# Design review: a nanobody against toxin HigB-2

The nanobody covers a surface of the bacterial toxin HigB-2 formed by part of a helix, the loop after it, and a nearby strand that runs into another loop. Aromatic and aliphatic side chains share this patch with polar and charged ones.

Target sequence: MHFIETSVFTRRIVELLSDDEYRELQAYLFNFPDAGKLIPGSGGLRKLRWSIAGTGRRGGVRVIYYWVVQQDIILFLFAFRKNERADLTPEQIRALRQVVEKEYP

Starting nanobody sequence: DVQLVESGGGLVQPGGSLRLSCAASGFPISSYNTGWFRQAPGKEREFIGAINGKTGSTFYAVSVKGRFTISRDNSKNTLYLQMNSLRPEDTAVYYCAAMSFDGSPNLDGIDYWGQGTLVTVSS

The two are predicted to dock like this:
């Protein structure tokens, strides 16, 4: 399995997770690439609520990704902290879908 | 009707071993990601580990990695948790859980819960 990041995701993930925490997220998705819930109307984008049990104030990190099943690729699109922003708007979802469609039509 | 029934809990000495079972009915465990959580007195439920229904791949929380092993028997529709090198801090009610393939390892992603089985680790 290969992990590919958008530049936006790369900037956000270093702010949200330590290197060890990010490696654990990758290890989880290596074993459970379908764990993220499909976002309705998004063309296959998934939202994963990444939180390790017992993580009080850190709440959780939301990870938006696309799983390219045939190529065994996880494309990380965006990440945000639950308490830092509202959920993605339909416009933001369309923008992320366009990134995916350009790379994987 | 979906049901998860845990068994095998009990009293065990530190350093001991215990094997928990989770009998599933109403769905094939090969169609769900399944796993184990635990809840110590006065604490929130914490994730222990899970097994991917389609592939059989496993993932464990750091606190139990190397000591606990998740396995299953699809023909018996049963999930197992082998616990080795038990410590007093492993004392908790242990819950079996099932998630759809688009769930997550946190509480918000769980579709079904068992009623729990008590494990006490004490000398």
């Amino acid at each position: 399995m290969h992990f590919i990041e958008t530049s936006v995701f790369t900037r956000r993930i270093v702010e949200l997770l330590s290197d060890d925490e990010y490696r654990e997220l990758q290890a989880y998705l290596f074993n459970f690439p379908d764990a993220g819930k499909l976002i309705p109307g998004s063309g296959g984008l998934r939202k994963l609520r990444w939180s390790i049990a017992g993580t009080g104030r850190r709440g959780g990190v939301r990870v938006i990704y696309y799983w390219v099943v045939q190529q065994d690729i996880i494309l990380f699109l965006f990440a945000f902290r639950k308490n830092e922003r509202a959920d993605l708007t339909p416009e933001q979802i369309r923008a992320l879908r366009q990134v995916v469609e350009k790379e994987y039509p | 009707d979906v049901q998860l029934v845990e068994s095998g809990g009990g009293l065990v000495q530190p350093g001991g071993s215990l094997r928990l079972s989770c009998a599933a009915s109403g769905f094939p465990i090969s169609s769900y990601n399944t796993g184990w959580f635990r809840q110590a007195p006065g604490k929130e439920r914490e994730f222990i580990g899970a097994i991917n229904g389609k592939t059989g791949s496993t993932f464990y929380a750091v606190s139990v990695k190397g000591r606990f092993t998740i396995s299953r028997d699809n023909s018996k529709n049963t999930l197992y948790l082998q616990m080795n090198s038990l410590r007093p801090e492993d004392t908790a009610v242990y819950y079996c859980a099932a998630m759809s393939f688009d769930g997550s390892p946190n509480l918000d992603g769980i579709d079904y819960w068992g009623q729990g089985t008590l494990v006490t680790v004490s000398s």

Every structure here is predicted, and each verdict on binding is computed from those structures rather than measured. Numbering runs sequentially along each chain and follows no antibody scheme. All swaps are in the binder, and each mutant is compared with the template, meaning the best design up to that point. The first template is the starting nanobody, which cannot be placed on the target with confidence.

## Pro105Trp

Judged against the template, the Pro105Trp mutant's predicted hold on the target is looser. A bulky indole replaces a small, rigid ring in CDR3, but neither design docks reliably enough for contacts to explain the decline.

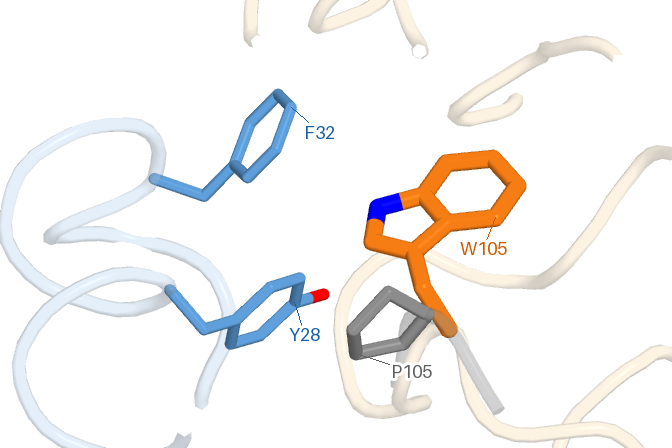
Pro105Trp near target Tyr28 and Phe32, with the old side chain gray, the new one orange and target residues blue. These views use one predicted model apiece and draw its polar contacts as dashes; a bond that most other predictions lack is treated as absent in the text.

## Asn52Lys and Asp102Thr

With Asn52Lys and Asp102Thr in place, modelled binding is weaker than for the template. CDR2 gains a positive charge and CDR3 loses a negative one. The binding mode stays uncertain, and neither swap can be singled out.

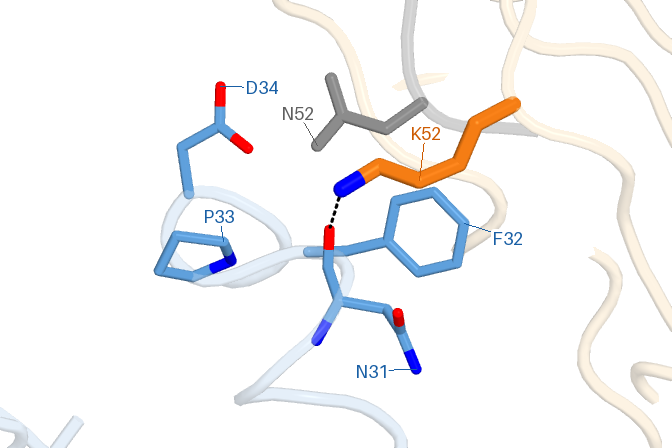
Asn52Lys with target Asn31, Phe32, Pro33 and Asp34.

## Phe59Val and Asn106Ile

The short version for Phe59Val with Asn106Ile: worse predicted binding. The pair removes an aromatic ring from CDR2 and a hydrogen-bonding amide from CDR3. With no dependable structure, the cause stays open, and the starting nanobody remains the template.

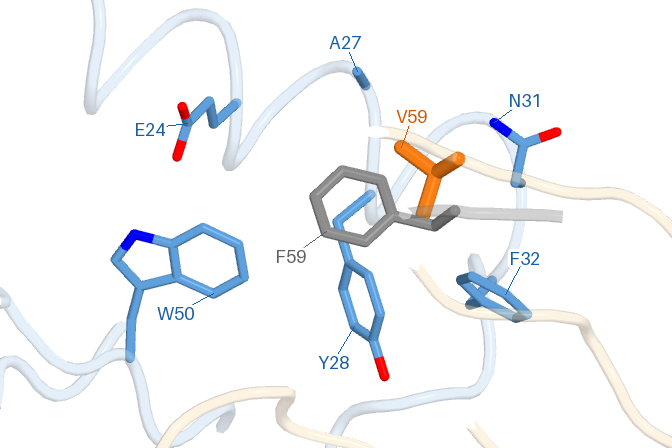
Phe59Val with target Ala27, Tyr28, Phe32 and Trp50.

## Asp102Gly and Asp108Glu

Bearing Asp102Gly and Asp108Glu, the binder is predicted to bind far more strongly. It now takes a well-defined position, in which CDR3's Gly102 hydrogen-bonds backbone to backbone with target Ala35 and Arg49. Binder Glu108 only brushes target Arg49 and Lys82.

Flexible glycine may help the loop settle, while glutamate may reach further toward the basic residues, but the swaps arrive together and share the credit. This mutant becomes the template.

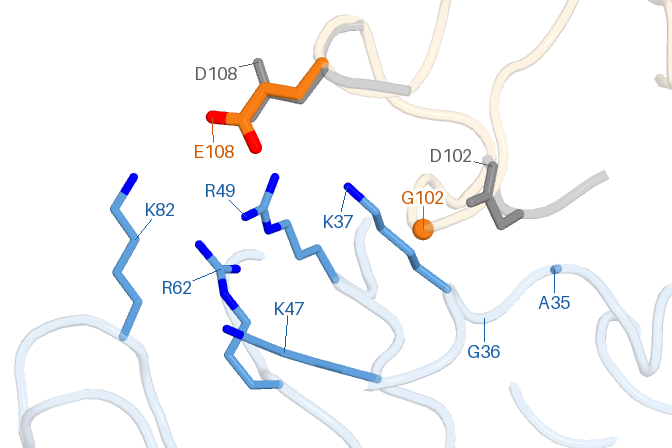
Asp102Gly and Asp108Glu with target Ala35, Lys37, Arg49 and Lys82.

## Ile51Leu and Asn106Gln

Against the new template, the mutant with Ile51Leu and Asn106Gln has a far looser computed hold. In CDR2, position 51 grazes target Phe32 either way. Binder Asn106 hydrogen-bonds to target Ser51 and the Arg49 backbone, whereas Gln106 merely rests against target Trp50 and Ser51.

Framework Phe37 and Phe47 also lose contacts with target Ala53. The longer amide may overshoot its partners and shift the binder, though this swap is not tested alone.

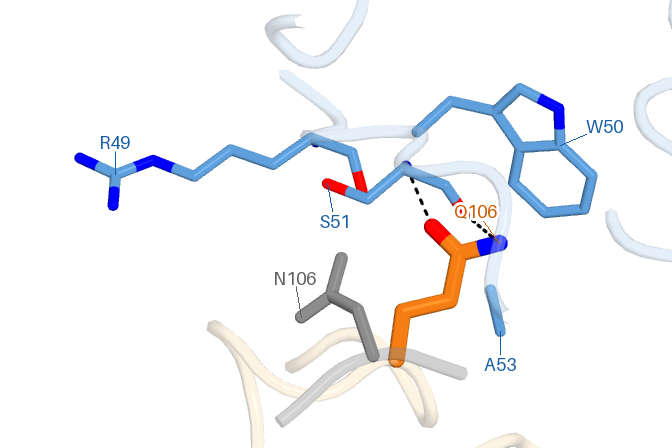
Asn106Gln with target Arg49, Trp50, Ser51 and Ala53.

## Gly109Glu

With Gly109Glu in place, predicted binding is about the same as for the template. This CDR3 glycine has no consistent partner, and glutamate only skims target Lys37 and Arg49. Binder Gly103 gains hydrogen bonds to target Tyr28 and Ala35 while binder Gly102 and Ser104 lose others, perhaps an even trade. The template keeps Gly109.

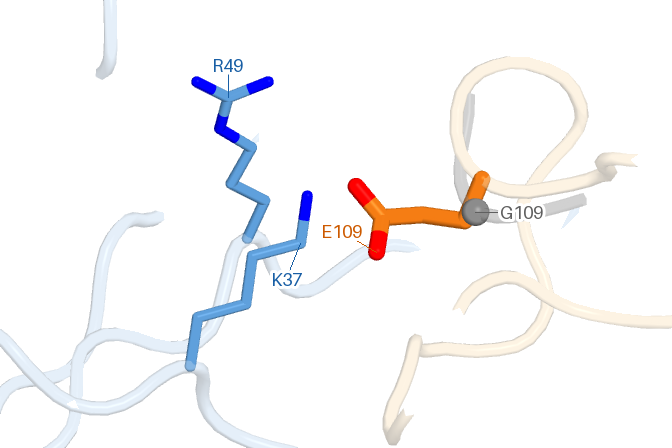
Gly109Glu with target Lys37 and Arg49.

## Asn106Asp

In short, Asn106Asp gives much worse expected binding. Aspartate lies against target Arg49 without asparagine's hydrogen bonds to that residue's backbone and to target Ser51. Framework contacts with target Ile52 and Ala53 go too, and a new salt bridge from binder Glu108 to target Arg49 does not compensate.

The two side chains are nearly the same size, which suggests that the neutral amide and its ability to donate hydrogen bonds are what count.

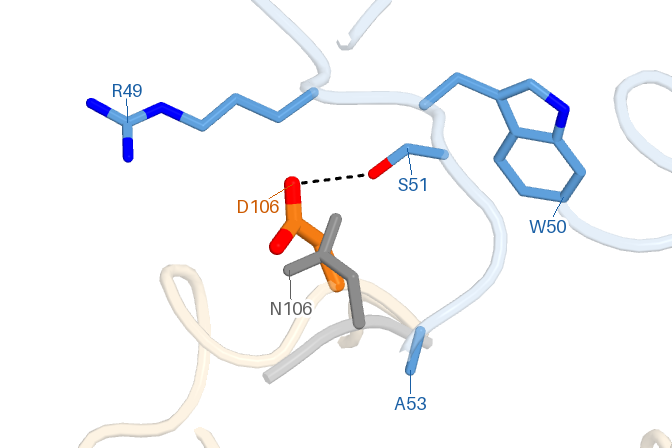
Asn106Asp with target Arg49, Trp50, Ser51 and Ala53.

## Asn33Trp and Ile51Phe

Carrying Asn33Trp and Ile51Phe, the nanobody is modelled as binding far less strongly. In the template, CDR1's Asn33 sits against target Phe32, and binder Ile51 just reaches the same ring. The mutant has no reliable placement, possibly because the added aromatic bulk crowds this area or distorts the binder's loops.

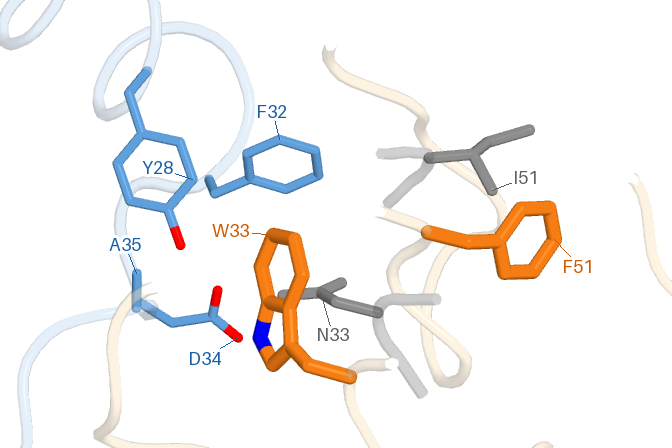
Asn33Trp and Ile51Phe with target Tyr28, Phe32, Asp34 and Ala35.

## Gly102Asp and Asn106Asp

Compared with the template, the mutant with Gly102Asp and Asn106Asp has a looser predicted grip. Both aspartates form salt bridges with target Arg49, and binder Asp102 leans on target Lys37. However, the hydrogen bonds made by binder Gly102 and Asn106 are gone.

The decline is milder than for Asn106Asp alone, so an acid at 102 may offset some of that cost by pairing with its basic neighbours on the target.

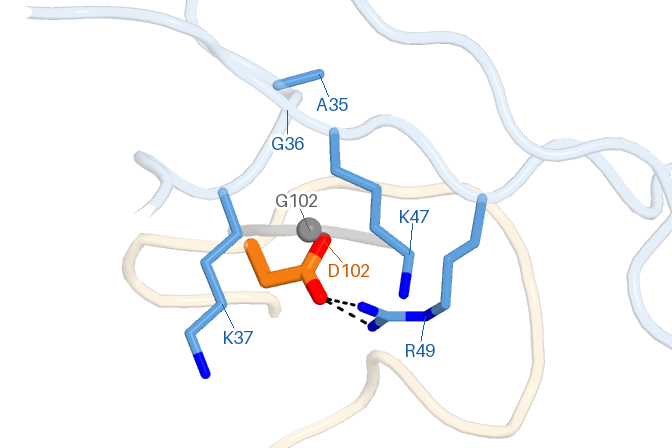
Gly102Asp with target Ala35, Lys37, Lys47 and Arg49.

## Gly102Leu

With Gly102Leu in place, computed binding is far weaker than for the template. Glycine's backbone bonds to target Ala35 and Arg49 give way to a complex too uncertain to interpret. A branched, nonpolar side chain plausibly fits poorly among the target's backbone groups and positive charges here.

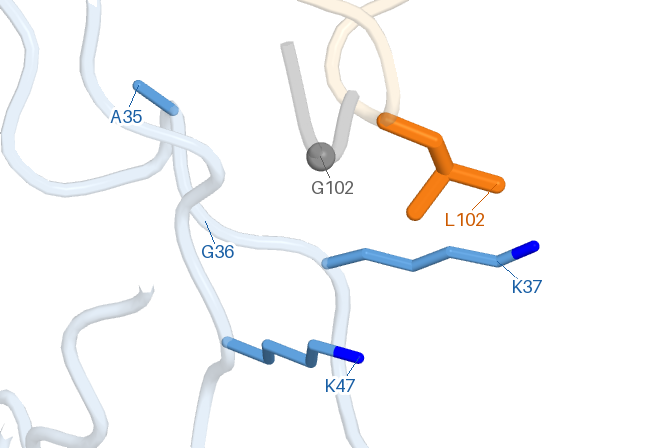
Gly102Leu with target Ala35, Gly36, Lys37 and Lys47.

## Ala50Arg and Ser104Met

The prediction for Ala50Arg with Ser104Met: much worse binding. In the template, CDR2's Ala50 meets target Phe32. CDR3's Ser104 tucks against target Leu48 and Trp50 and hydrogen-bonds to the target backbone at Arg49 and Ser51.

The mutant finds no clear position. Either long side chain could overfill its site, and methionine also lacks serine's hydroxyl.

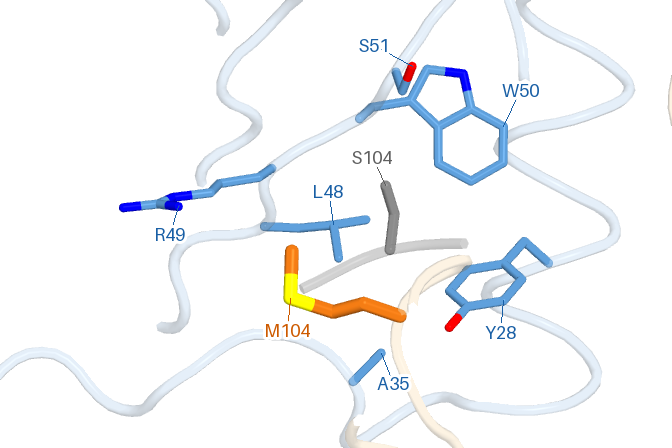
Ser104Met with target Leu48, Arg49, Trp50 and Ser51.

## Ile51Tyr and Gly102Leu

Bearing Ile51Tyr and Gly102Leu, the binder is expected to bind much less strongly. The swaps alter a glancing contact with target Phe32 and the glycine bonded to target Ala35 and Arg49, and no trustworthy complex results. Gly102Leu is already very costly alone, so the tyrosine evidently offers no rescue, and its own effect is unknown.

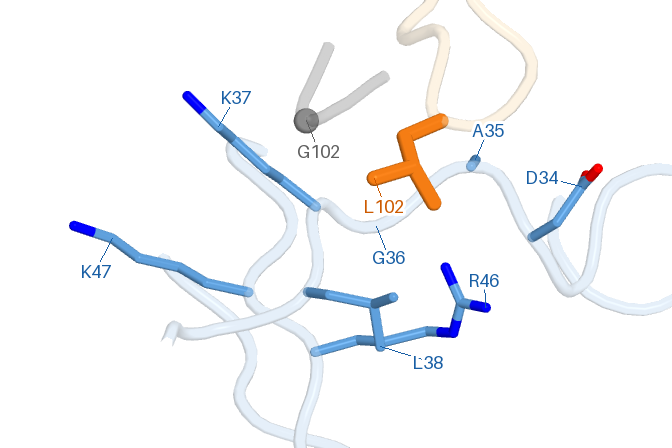
Gly102Leu with target Asp34, Ala35, Gly36, Lys37 and Leu38.

## Gly102Gln and Ser104Tyr

Judged against the template, the mutant with Gly102Gln and Ser104Tyr has a far looser modelled hold. Both original residues hydrogen-bond to the target's backbone, and without them the docking is unresolved. Tyrosine may be too large for serine's place beside target Trp50, though glutamine could contribute.

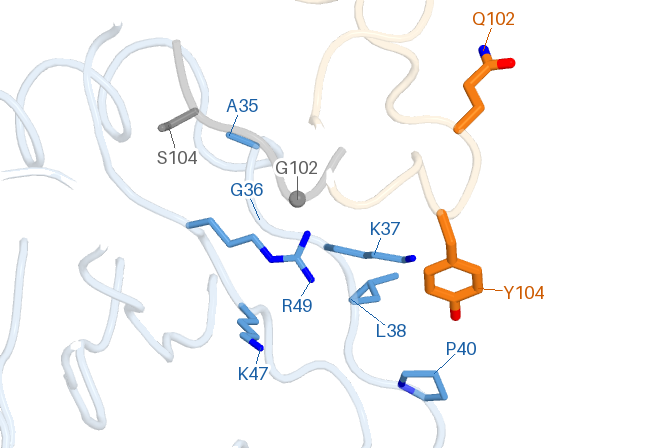
Gly102Gln and Ser104Tyr with target Ala35, Lys37, Leu38 and Arg49.

## Phe101Gly and Asn106Asp

With Phe101Gly and Asn106Asp in place, predicted binding is weaker than for the template. CDR3's Phe101 lies against target Asp34, which glycine hardly reaches. Binder Asp106 touches target Arg49 and Ser51 without the amide's hydrogen bonds, and framework contacts with target Ala53 are lost.

The pair costs less than Asn106Asp alone, which hints that the ring at 101 is not essential.

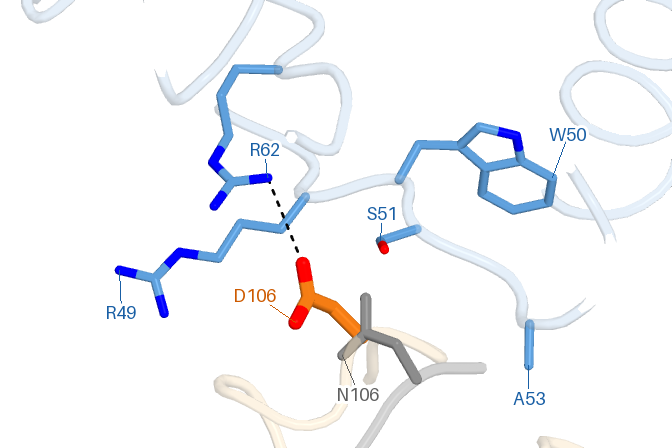
Asn106Asp with target Arg49, Trp50, Ser51 and Arg62.

## Gly102Glu and Gly109Glu

The short version for Gly102Glu with Gly109Glu: better predicted binding. Binder Glu102 gives up glycine's backbone bonds and lies along target Lys37, while binder Gly103 takes up hydrogen bonds to target Tyr28 and Ala35. CDR2's Lys54 gains a salt bridge with target Asp34, and binder Glu109 only grazes target Arg49.

Gly109Glu alone makes little difference, which points to Glu102. Its charge probably suits this basic patch, although it forms no salt bridge itself. Both swaps enter the template.

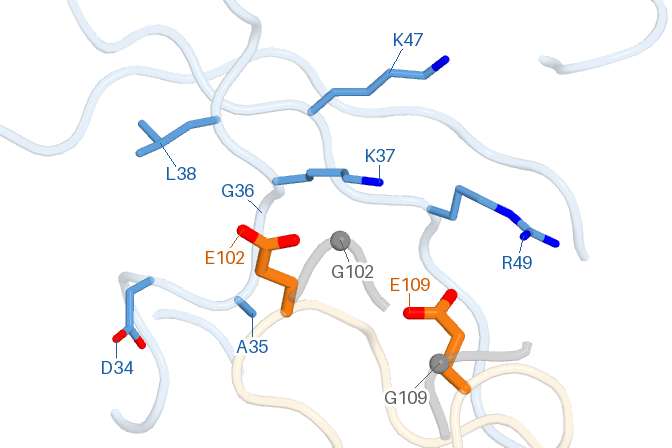
Gly102Glu and Gly109Glu with target Asp34, Ala35, Lys37 and Arg49.

## Glu109Ser

Carrying Glu109Ser, the binder is computed to bind more strongly. Glutamate's faint contact with target Arg49 disappears and serine finds no regular partner, so the contacts do not explain the gain. Ser109 is carried forward in the template.

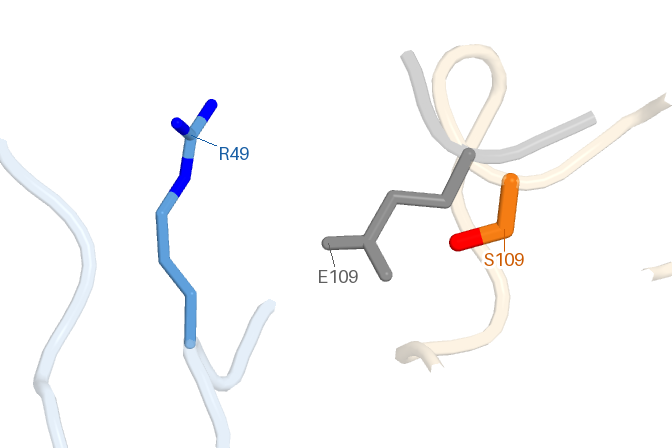
Glu109Ser with target Arg49.

## Asn33Phe and Pro105Phe

Set beside this template, the mutant with Asn33Phe and Pro105Phe has a much looser predicted hold. Binder Pro105 nests among target Tyr28, Trp50 and Ile52 and makes a backbone hydrogen bond with target Ala53, while binder Asn33 rests on target Phe32. The mutant cannot be placed reliably, perhaps because one or both phenyl rings are too large.

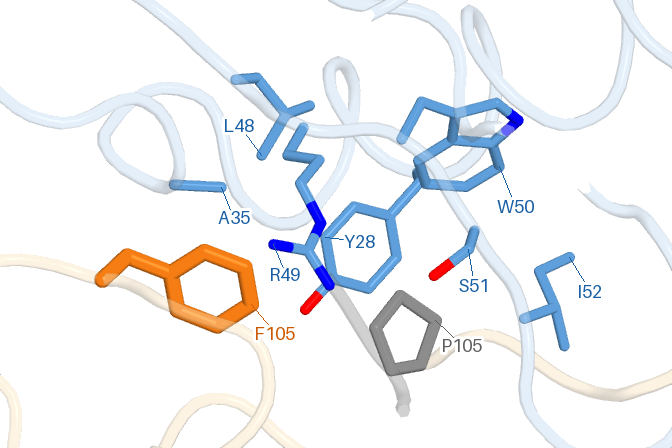
Pro105Phe with target Tyr28, Trp50, Ser51 and Ile52.

## Asn106Tyr and Glu108Gly

With Asn106Tyr and Glu108Gly in place, modelled binding is far weaker than for the template. Tyrosine trades asparagine's hydrogen bond to target Ser51 for light contact with target Ser51 and Ala53, and binder Pro105 slips off target Ile52.

Binder Glu108 has no lasting contact in this template, and glycine scarcely reaches target Arg49. Tyr106 is therefore the likelier cause, though added loop flexibility may also matter.

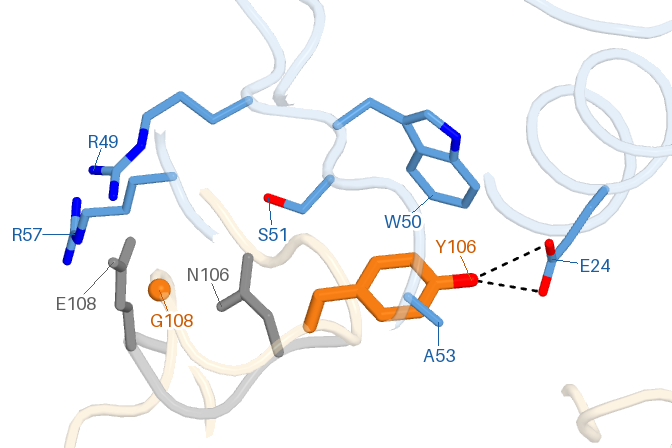
Asn106Tyr and Glu108Gly with target Arg49, Trp50, Ser51 and Ala53.

## Pro105Ala

In brief, Pro105Ala gives far worse predicted binding. Alanine removes the ring that fits among target Tyr28, Trp50 and Ile52, and the binder loses its defined position. Proline probably provides both nonpolar packing and a backbone constraint that aligns its CDR3 neighbours.

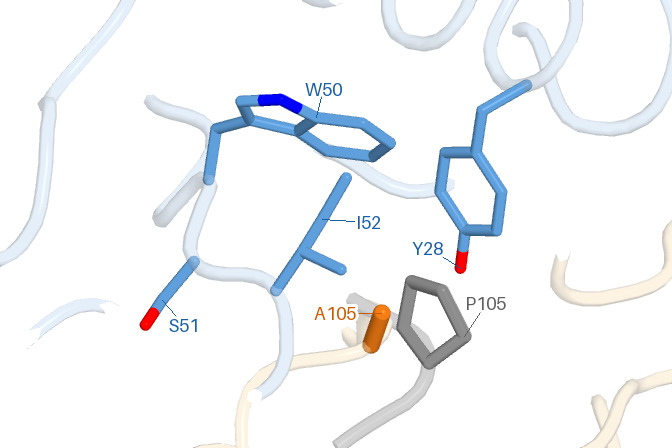
Pro105Ala with target Tyr28, Trp50, Ser51 and Ile52.

## Asp102Glu, Asp108Glu and Gly109Ser together

The best design of the series is the template reached with Glu109Ser. It differs from the start by Asp102Glu, Asp108Glu and Gly109Ser, and has far better predicted binding and a confidently modelled interface.

Final nanobody sequence: DVQLVESGGGLVQPGGSLRLSCAASGFPISSYNTGWFRQAPGKEREFIGAINGKTGSTFYAVSVKGRFTISRDNSKNTLYLQMNSLRPEDTAVYYCAAMSFEGSPNLESIDYWGQGTLVTVSS

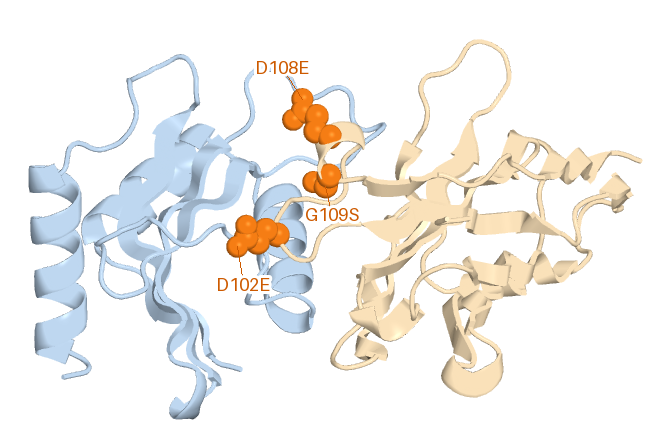
The whole final complex, with the target pale blue, the binder pale orange and side chains that differ from the start as orange spheres.

## What HigB-2 wants from a binder

The predictions favor a CDR3 that follows the target's backbone closely. Binder Gly103 hydrogen-bonds to target Tyr28 and Ala35, and small, polar Ser104 to the target backbone at Arg49 and Ser51. Single swaps give the clearest support for proline at 105, among target Tyr28, Trp50 and Ile52, and for asparagine's short, neutral amide at 106, beside target Ser51. Glutamate is favored at 102, against target Lys37, with glycine a workable alternative. Serine is preferred at 109 for reasons the contacts leave open, and the contribution of binder Glu108 is never isolated.

Around this loop, binder Phe59 covers target Ala27, Tyr28, Phe32 and Ile52, framework Phe37 and Phe47 meet the target loop at Ile52 and Ala53, and binder Lys54 pairs with target Asp34. The modelled contacts favor keeping these aromatic rings and this positive charge, though none is tested alone.

The predictions disfavor leucine at 102, alanine or a large aromatic at 105, and aspartate at 106, even when it gains a salt bridge. On the weaker evidence of paired swaps, they also argue against other replacements for binder Asn106, and against bulkier side chains at binder positions 33, 50, 51 and 104.